# A helical minibinder against an AraC-type domain

The starting design is a 64-residue minibinder that lays two helices across its target, a bacterial AraC-type arabinose-binding/dimerisation domain-containing protein. The target sequence may represent just one domain of that protein.

Target sequence: MIHQSLDKSVAKGWFVGPWNSAVPVPVGYANKGVNESHHHAQMFEIYLVARGTSTAVINQQIVHLQAGDMLVVEPGEMHTFSHSSDDYFHFVIQTPFIPGDKVQEDDKKQDADFPDKPDQDG

Starting design: HSEEEEEAELRFWKRIIPILRPARRVFSKVGPEIREEFDEALRRIAANQSPAVRELFKELLAEQ

Every structure here is computed rather than measured, as is every verdict on whether a swap strengthens binding, weakens it or leaves it alone.

On the binder's first helix, Phe12, Trp13 and Ile16 cover a patch formed by target Ile46, Met70 and Val72, while binder Phe27 meets target Phe15, Val27 and Phe91. On the second helix, Ile34, Phe38, Ala41 and Ile45 follow a nonpolar stretch that includes target Leu6, Phe15, Leu48, Ala50 and Phe91. Binder Glu37 forms a salt bridge with target Arg51, and binder Asn48 makes a hydrogen bond to the backbone of target Gly68.

## The nonpolar face, from target Val23 to Phe91

What happens when A23W puts a tryptophan in the binder's first helix?

Prediction: The swap is expected to reduce affinity greatly. Binder Ala23 only grazes target Val23 and Val27, and with tryptophan there the binder cannot be placed reliably on the target. Light contact need not mean spare room, and the indole ring may be too large for this spot. The starting design remains the running best.

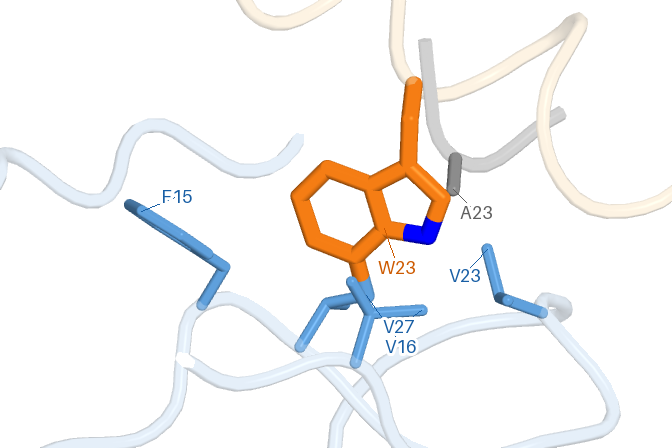
A23W beside target Phe15, Val16, Val23 and Val27, with the old side chain in gray, the new one in orange and target residues in blue. Here and below, any dashes link polar atoms that lie close in one sampled model; the text follows the consensus of the predictions, so the two can differ.

How does the design respond to L42F, in its second helix?

Prediction: The modelled interface deteriorates sharply. Binder Leu42 has only marginal contact with target Leu48, and the variant has no dependable binding mode. Both side chains are hydrophobic, so shape is the likelier problem: a rigid ring might crowd the interface or disturb the binder's own helices. Leu42 stays.

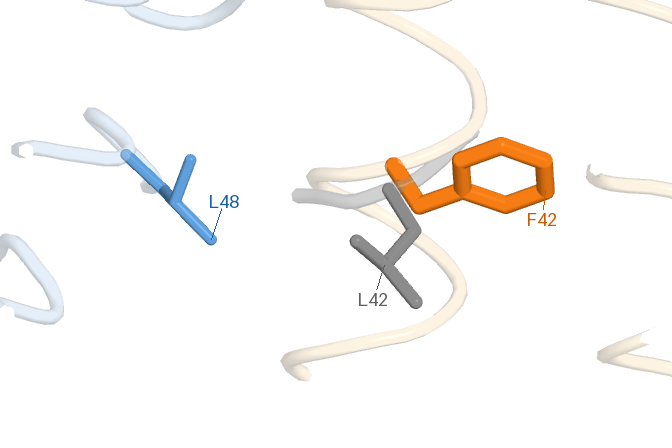
L42F near target Leu48, with the variant superimposed on the earlier design's pose.

What about the preceding binder position, with A41K?

Prediction: This swap is predicted to be strongly deleterious. The methyl group of binder Ala41 sits against target Ala50 and Phe91, whereas the lysine variant yields no convincing complex. A long, charged side chain probably finds neither space nor enough water here, and alanine is kept.

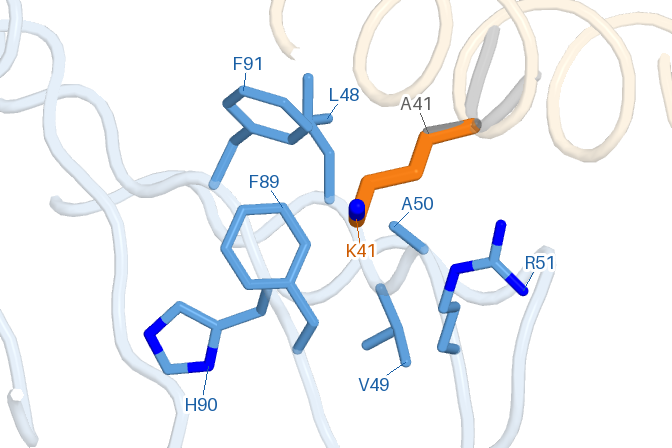
A41K overlaid on the earlier design's pose, among target residues including Leu48, Ala50, Arg51 and Phe91.

Suppose both helices change, with F12M in the first and E37R in the second. What follows?

Prediction: Predicted affinity decreases steeply. Beforehand, binder Phe12 rests on target Met70 and Val72, and binder Glu37 touches target Phe91 while pairing with Arg51. Afterwards the binder's position is uncertain. Replacing a salt bridge with two positive charges is a plausible cause, but the effects of the swaps cannot be separated. Neither is carried forward.

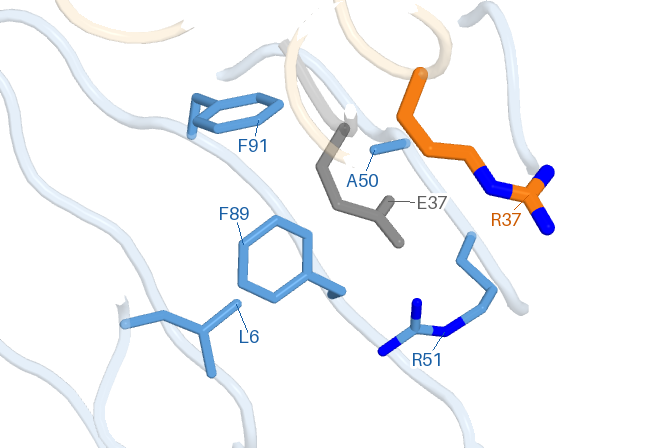
E37R with target Leu6, Ala50, Arg51, Phe89 and Phe91.

What does F38K do in the middle of the second helix?

Prediction: A large loss of affinity is expected. Binder Phe38 lies against target Leu48 and Phe91, and with lysine no trustworthy arrangement emerges. Those target side chains offer nothing to compensate a buried charge, which may explain the result. The running best is unchanged.

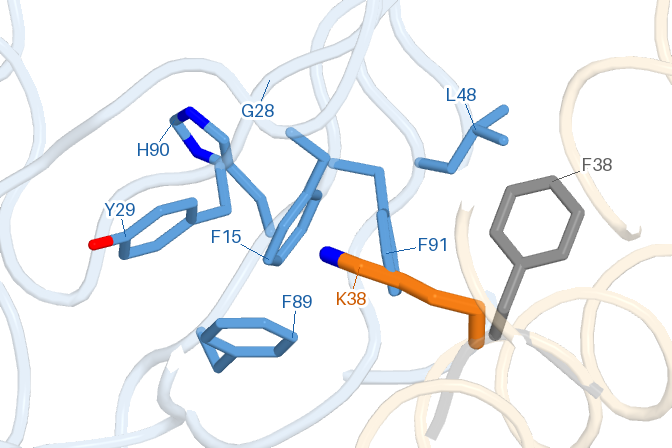
F38K superimposed on the earlier design's pose, with target residues including Phe15, Leu48, Phe89 and Phe91.

And how does F38R fare, combined with A23S in the first helix?

Prediction: The pair is predicted to be highly deleterious and is dropped. Binder Ala23 had brushed target Val23 and Val27, and binder Phe38 had covered target Leu48 and Phe91; the variant is too poorly defined to assign new contacts. Given the lysine result, a charge at position 38 is the natural suspect, although the polar serine may contribute.

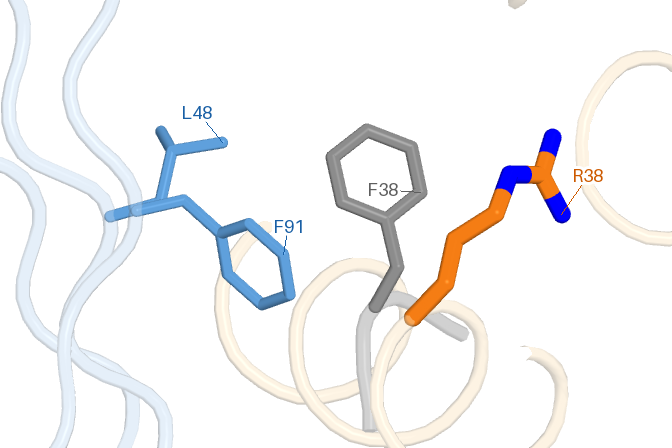
F38R beside target Leu48 and Phe91, with the variant laid over the earlier design's pose.

What if the same binder position takes methionine, in F38M?

Prediction: The swap is expected to enhance affinity, and this variant becomes the running best. Binder Met38 keeps the contact with target Phe91 but gives up Leu48. Methionine is nonpolar and flexible, which may let the helices settle differently.

Contacts do shift elsewhere. Binder Phe12 gains target Ile46, binder Ile34 gains target Phe91, and binder Val30 trades its packing against target Gln4 for Ile2. Meanwhile, binder Val26 and Phe27 lose target Val16 and Phe91, respectively. The benefit may lie in this wider adjustment.

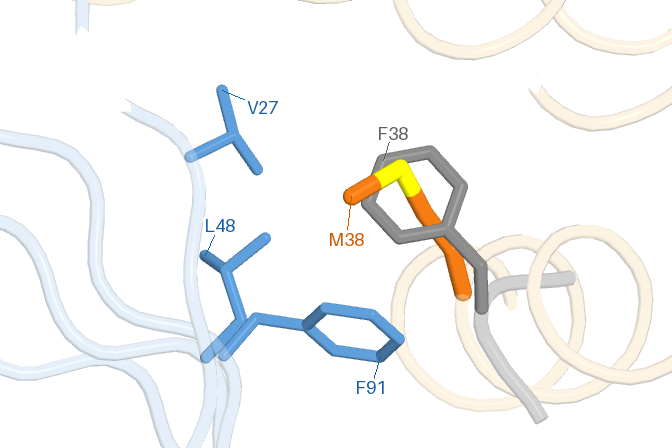
F38M with target Val27, Leu48 and Phe91.

## The flanks, at target Met70, Leu6 and Arg51

With Met38 in place, what is the effect of F12H in the first helix?

Prediction: Predicted affinity falls a long way. Binder Phe12 lies across target Ile46, Met70 and Val72, while the histidine variant cannot be positioned with confidence. Histidine retains a flat ring, but its nitrogens favor hydrogen-bonding partners that this greasy patch is unlikely to supply. The swap is not kept.

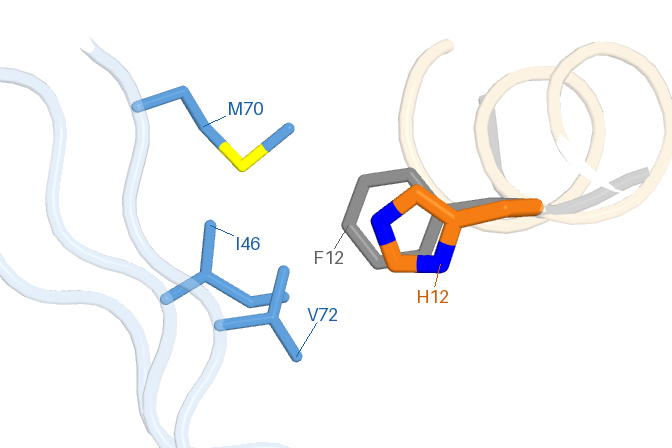
F12H overlaid on the earlier design's pose, next to target Ile46, Met70 and Val72.

What comes of I34V, which shortens a second-helix side chain by one carbon?

Prediction: The modelled interface deteriorates severely. Binder Ile34 reaches target Gln4, Ser5 and Leu6 in a loop, along with Phe15 and Phe91 in the strands. With valine, no reliable complex is obtained. In this design the extra carbon may help bridge loop and strands, though the contacts alone hardly explain so large an effect. Ile34 stays.

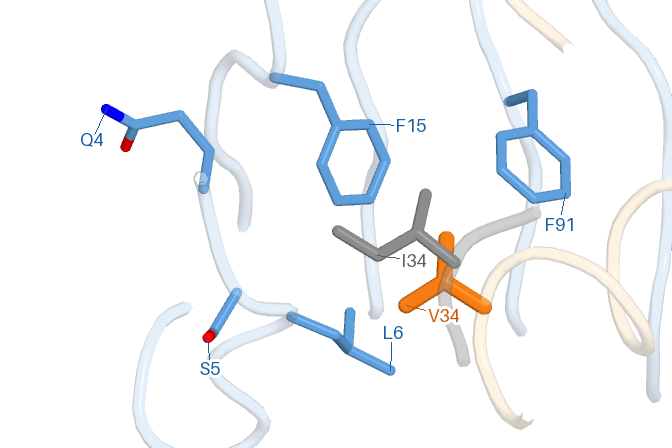
I34V among target Gln4, Ser5, Leu6, Phe15 and Phe91.

One turn along the same helix, how does E37Y fare?

Prediction: It is expected to reduce affinity substantially, so glutamate is retained. Binder Glu37 lies against target Leu6 and Phe91 and forms the salt bridge with Arg51; the tyrosine variant has no well-defined placement. Tyrosine is bulkier and uncharged. Both it and the earlier arginine remove the negative charge, which suggests that the pairing with Arg51 matters.

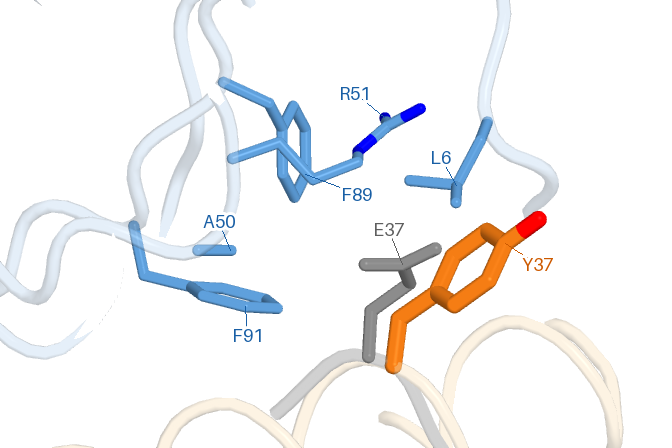
E37Y superimposed on the earlier design's pose, with target Leu6, Ala50, Arg51, Phe89 and Phe91.

## The edge around target Gly68

What happens when R44L and N48K arrive together, farther along the second helix?

Prediction: Predicted affinity increases, and both swaps join Met38 in the running best. Binder Leu44 touches target Ala67 and Gly68, just as arginine did. Binder Asn48 had only slight contact with target Gly68 in the preceding running best, whereas Lys48 rests against it and forms a salt bridge with target Asp69.

The pair in effect moves a positive charge to where it has an acidic partner, leaving a nonpolar side chain over small, uncharged residues. Either change could help, and neither is tested alone.

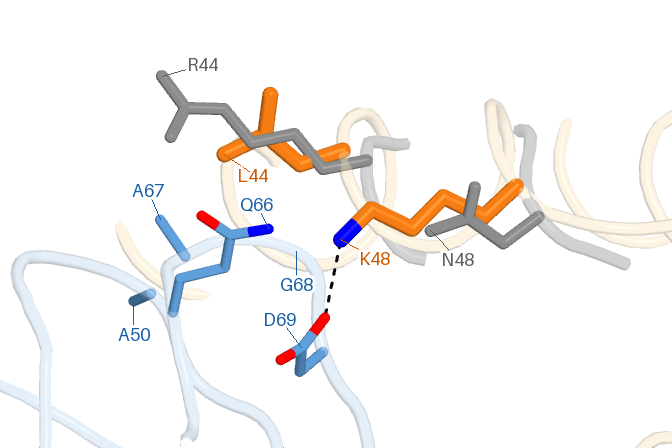
R44L and N48K with target Ala50, Gln66, Ala67, Gly68 and Asp69.

## The strands bearing target Met70 and Phe91

Back in the first helix, what does F12L bring?

Prediction: The swap is predicted to be beneficial and is carried forward. Binder Leu12 still meets target Met70 and Val72, but no longer reaches Ile46 as phenylalanine did. Binder Glu37 also loses a contact with target Phe89. These losses do not explain the improvement. Taken with the histidine variant, the result suggests that nonpolar character matters more here than a ring.

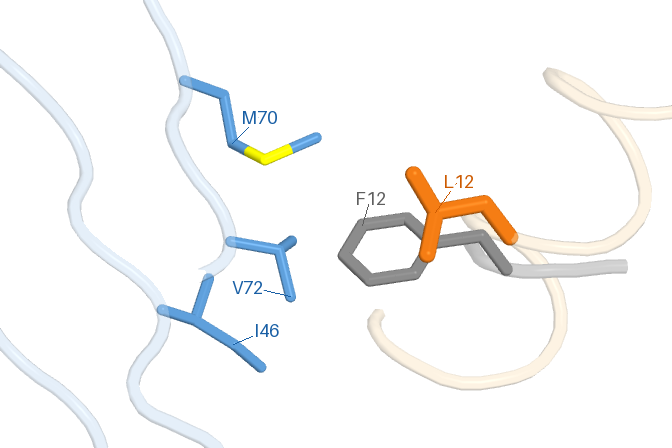
F12L beside target Ile46, Met70 and Val72.

How does the second helix respond to M38Y?

Prediction: The modelled interface improves, giving a new running best. Binder Met38 touched target Phe91, and Tyr38 engages both Phe91 and Leu48. The first helix also adjusts: binder Ile16, Ile19 and Pro22 gain target Met70, Ile46 and Pro24, respectively, while binder Leu12, Ala23 and Val26 lose target Val72, Val23 and Ser21.

An uncharged ring plausibly suits this surface, but that cannot be the whole explanation, since methionine earlier outperformed phenylalanine. The hydroxyl group or the intervening swaps may matter, and tyrosine and phenylalanine are never compared in the same background.

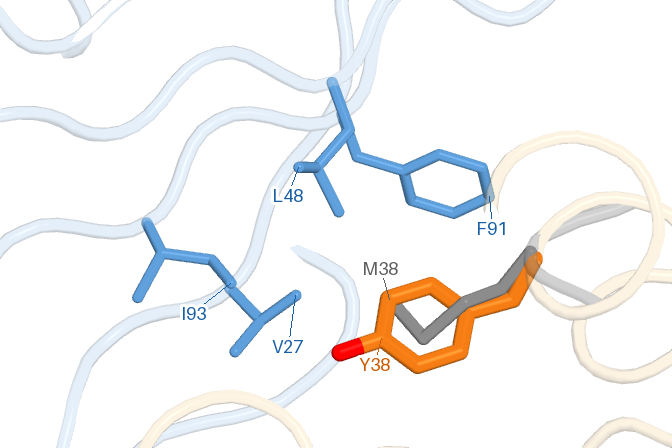
M38Y with target Val27, Leu48, Phe91 and Ile93.

## The loops around target Gln4 and Pro24

What does I34V do when made in the present running best?

Prediction: This time it is predicted to be roughly neutral, and the running best keeps isoleucine. Binder Val34 preserves the contacts with target Gln4, Ser5, Leu6 and Phe15 but loses Phe91, and binder Tyr38 loses target Leu48.

The same swap was strongly unfavorable before positions 12, 38, 44 and 48 changed. Perhaps the interface now has enough support elsewhere to tolerate a shorter side chain. A swap's effect depends on the design that receives it.

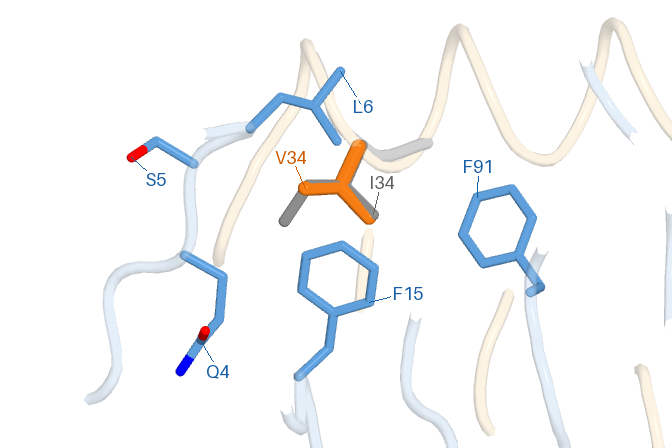
I34V with target Gln4, Ser5, Leu6, Phe15 and Phe91.

What results from pairing P22Y in the first helix with I34L in the second?

Prediction: Together they are expected to reduce affinity sharply, and neither is kept. Binder Pro22 touched target Val23 and Pro24, but Tyr22 meets only Pro24. Binder Leu34 holds target Phe15 and Phe91 while letting go of Gln4, Ser5 and Leu6, and the backbone hydrogen bond between binder Val30 and target Gln4 disappears.

Elsewhere, target Val16 exchanges binder Phe27 for Val26, and target Phe91 exchanges binder Glu37 for Phe27 and Ala41. Leucine branches differently from isoleucine and may fit the Gln4 loop less well, but either swap could be responsible.

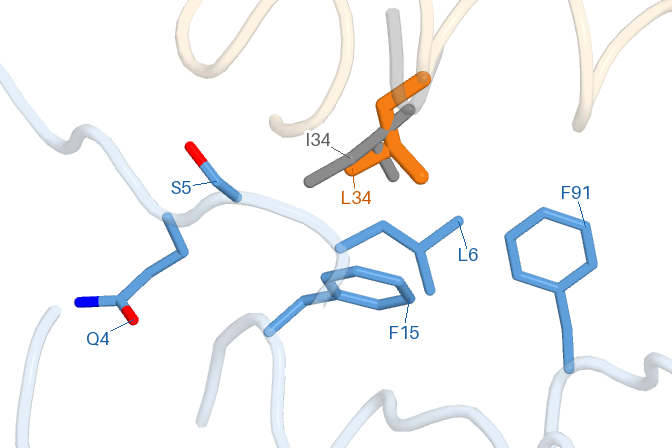
I34L with target Gln4, Ser5, Leu6, Phe15 and Phe91.

What if binder position 22 changes alone, with P22E?

Prediction: Predicted affinity decreases greatly, so proline stays. Binder Glu22 contacts target Val25 in place of Val23 and Pro24. Binder Val26 gains target Val16, and binder Phe27 trades that residue for target Phe91. Binder Val30 loses both its contact with target Ile2 and its backbone hydrogen bond to Gln4.

That hydrogen bond vanishes in both variants lacking Pro22. Proline restricts the backbone, so it may shape the first helix in a way that positions Val30 against the target's loop.

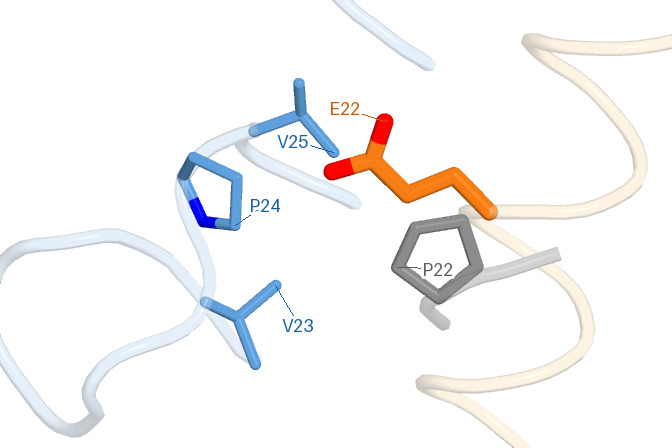
P22E beside target Val23, Pro24 and Val25.

## The whole interface

The best design overall carries F12L, F38Y (by way of methionine), R44L and N48K. Its interface is modelled with confidence, and its predicted binding is far better than that of the start.

Final design: HSEEEEEAELRLWKRIIPILRPARRVFSKVGPEIREEYDEALRLIAAKQSPAVRELFKELLAEQ

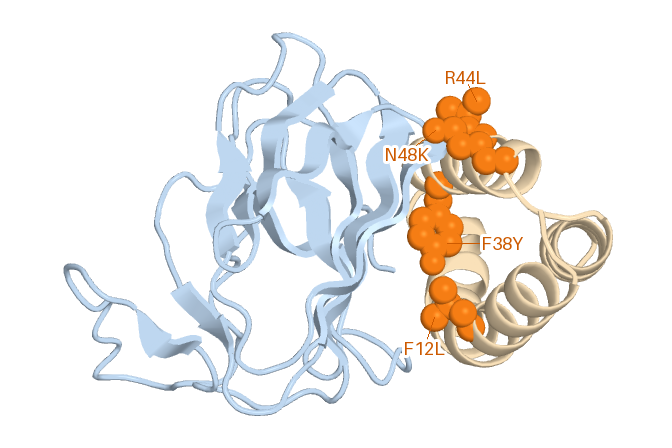
The final complex, with the target in pale blue, the binder in pale orange and the side chains that differ from the start as orange spheres.

What, then, does this target want from a binder? The predictions favor an uncharged, largely nonpolar center on the second helix: Ile34 between the target's Gln4 loop and its strands, Tyr38 over target Leu48 and Phe91, a small Ala41 against target Ala50, and Ile45 beside target Leu48 and Met70. They favor charges that have partners, with binder Glu37 facing target Arg51 and binder Lys48, introduced together with Leu44, facing target Asp69.

On the first helix, the predictions favor Pro22, a small Ala23 and leucine at position 12, although Leu12 is not among the main final contacts. Binder Trp13, Ile16, Ile19, Val26, Phe27 and Val30 supply further nonpolar contact, but no variant tests them.

The predictions argue against positive charge at binder positions 38 and 41, histidine at 12, large rings at 23 and 42, and the loss of Glu37 or Pro22. Even valine at position 34 is tolerated in only one of the two backgrounds tried.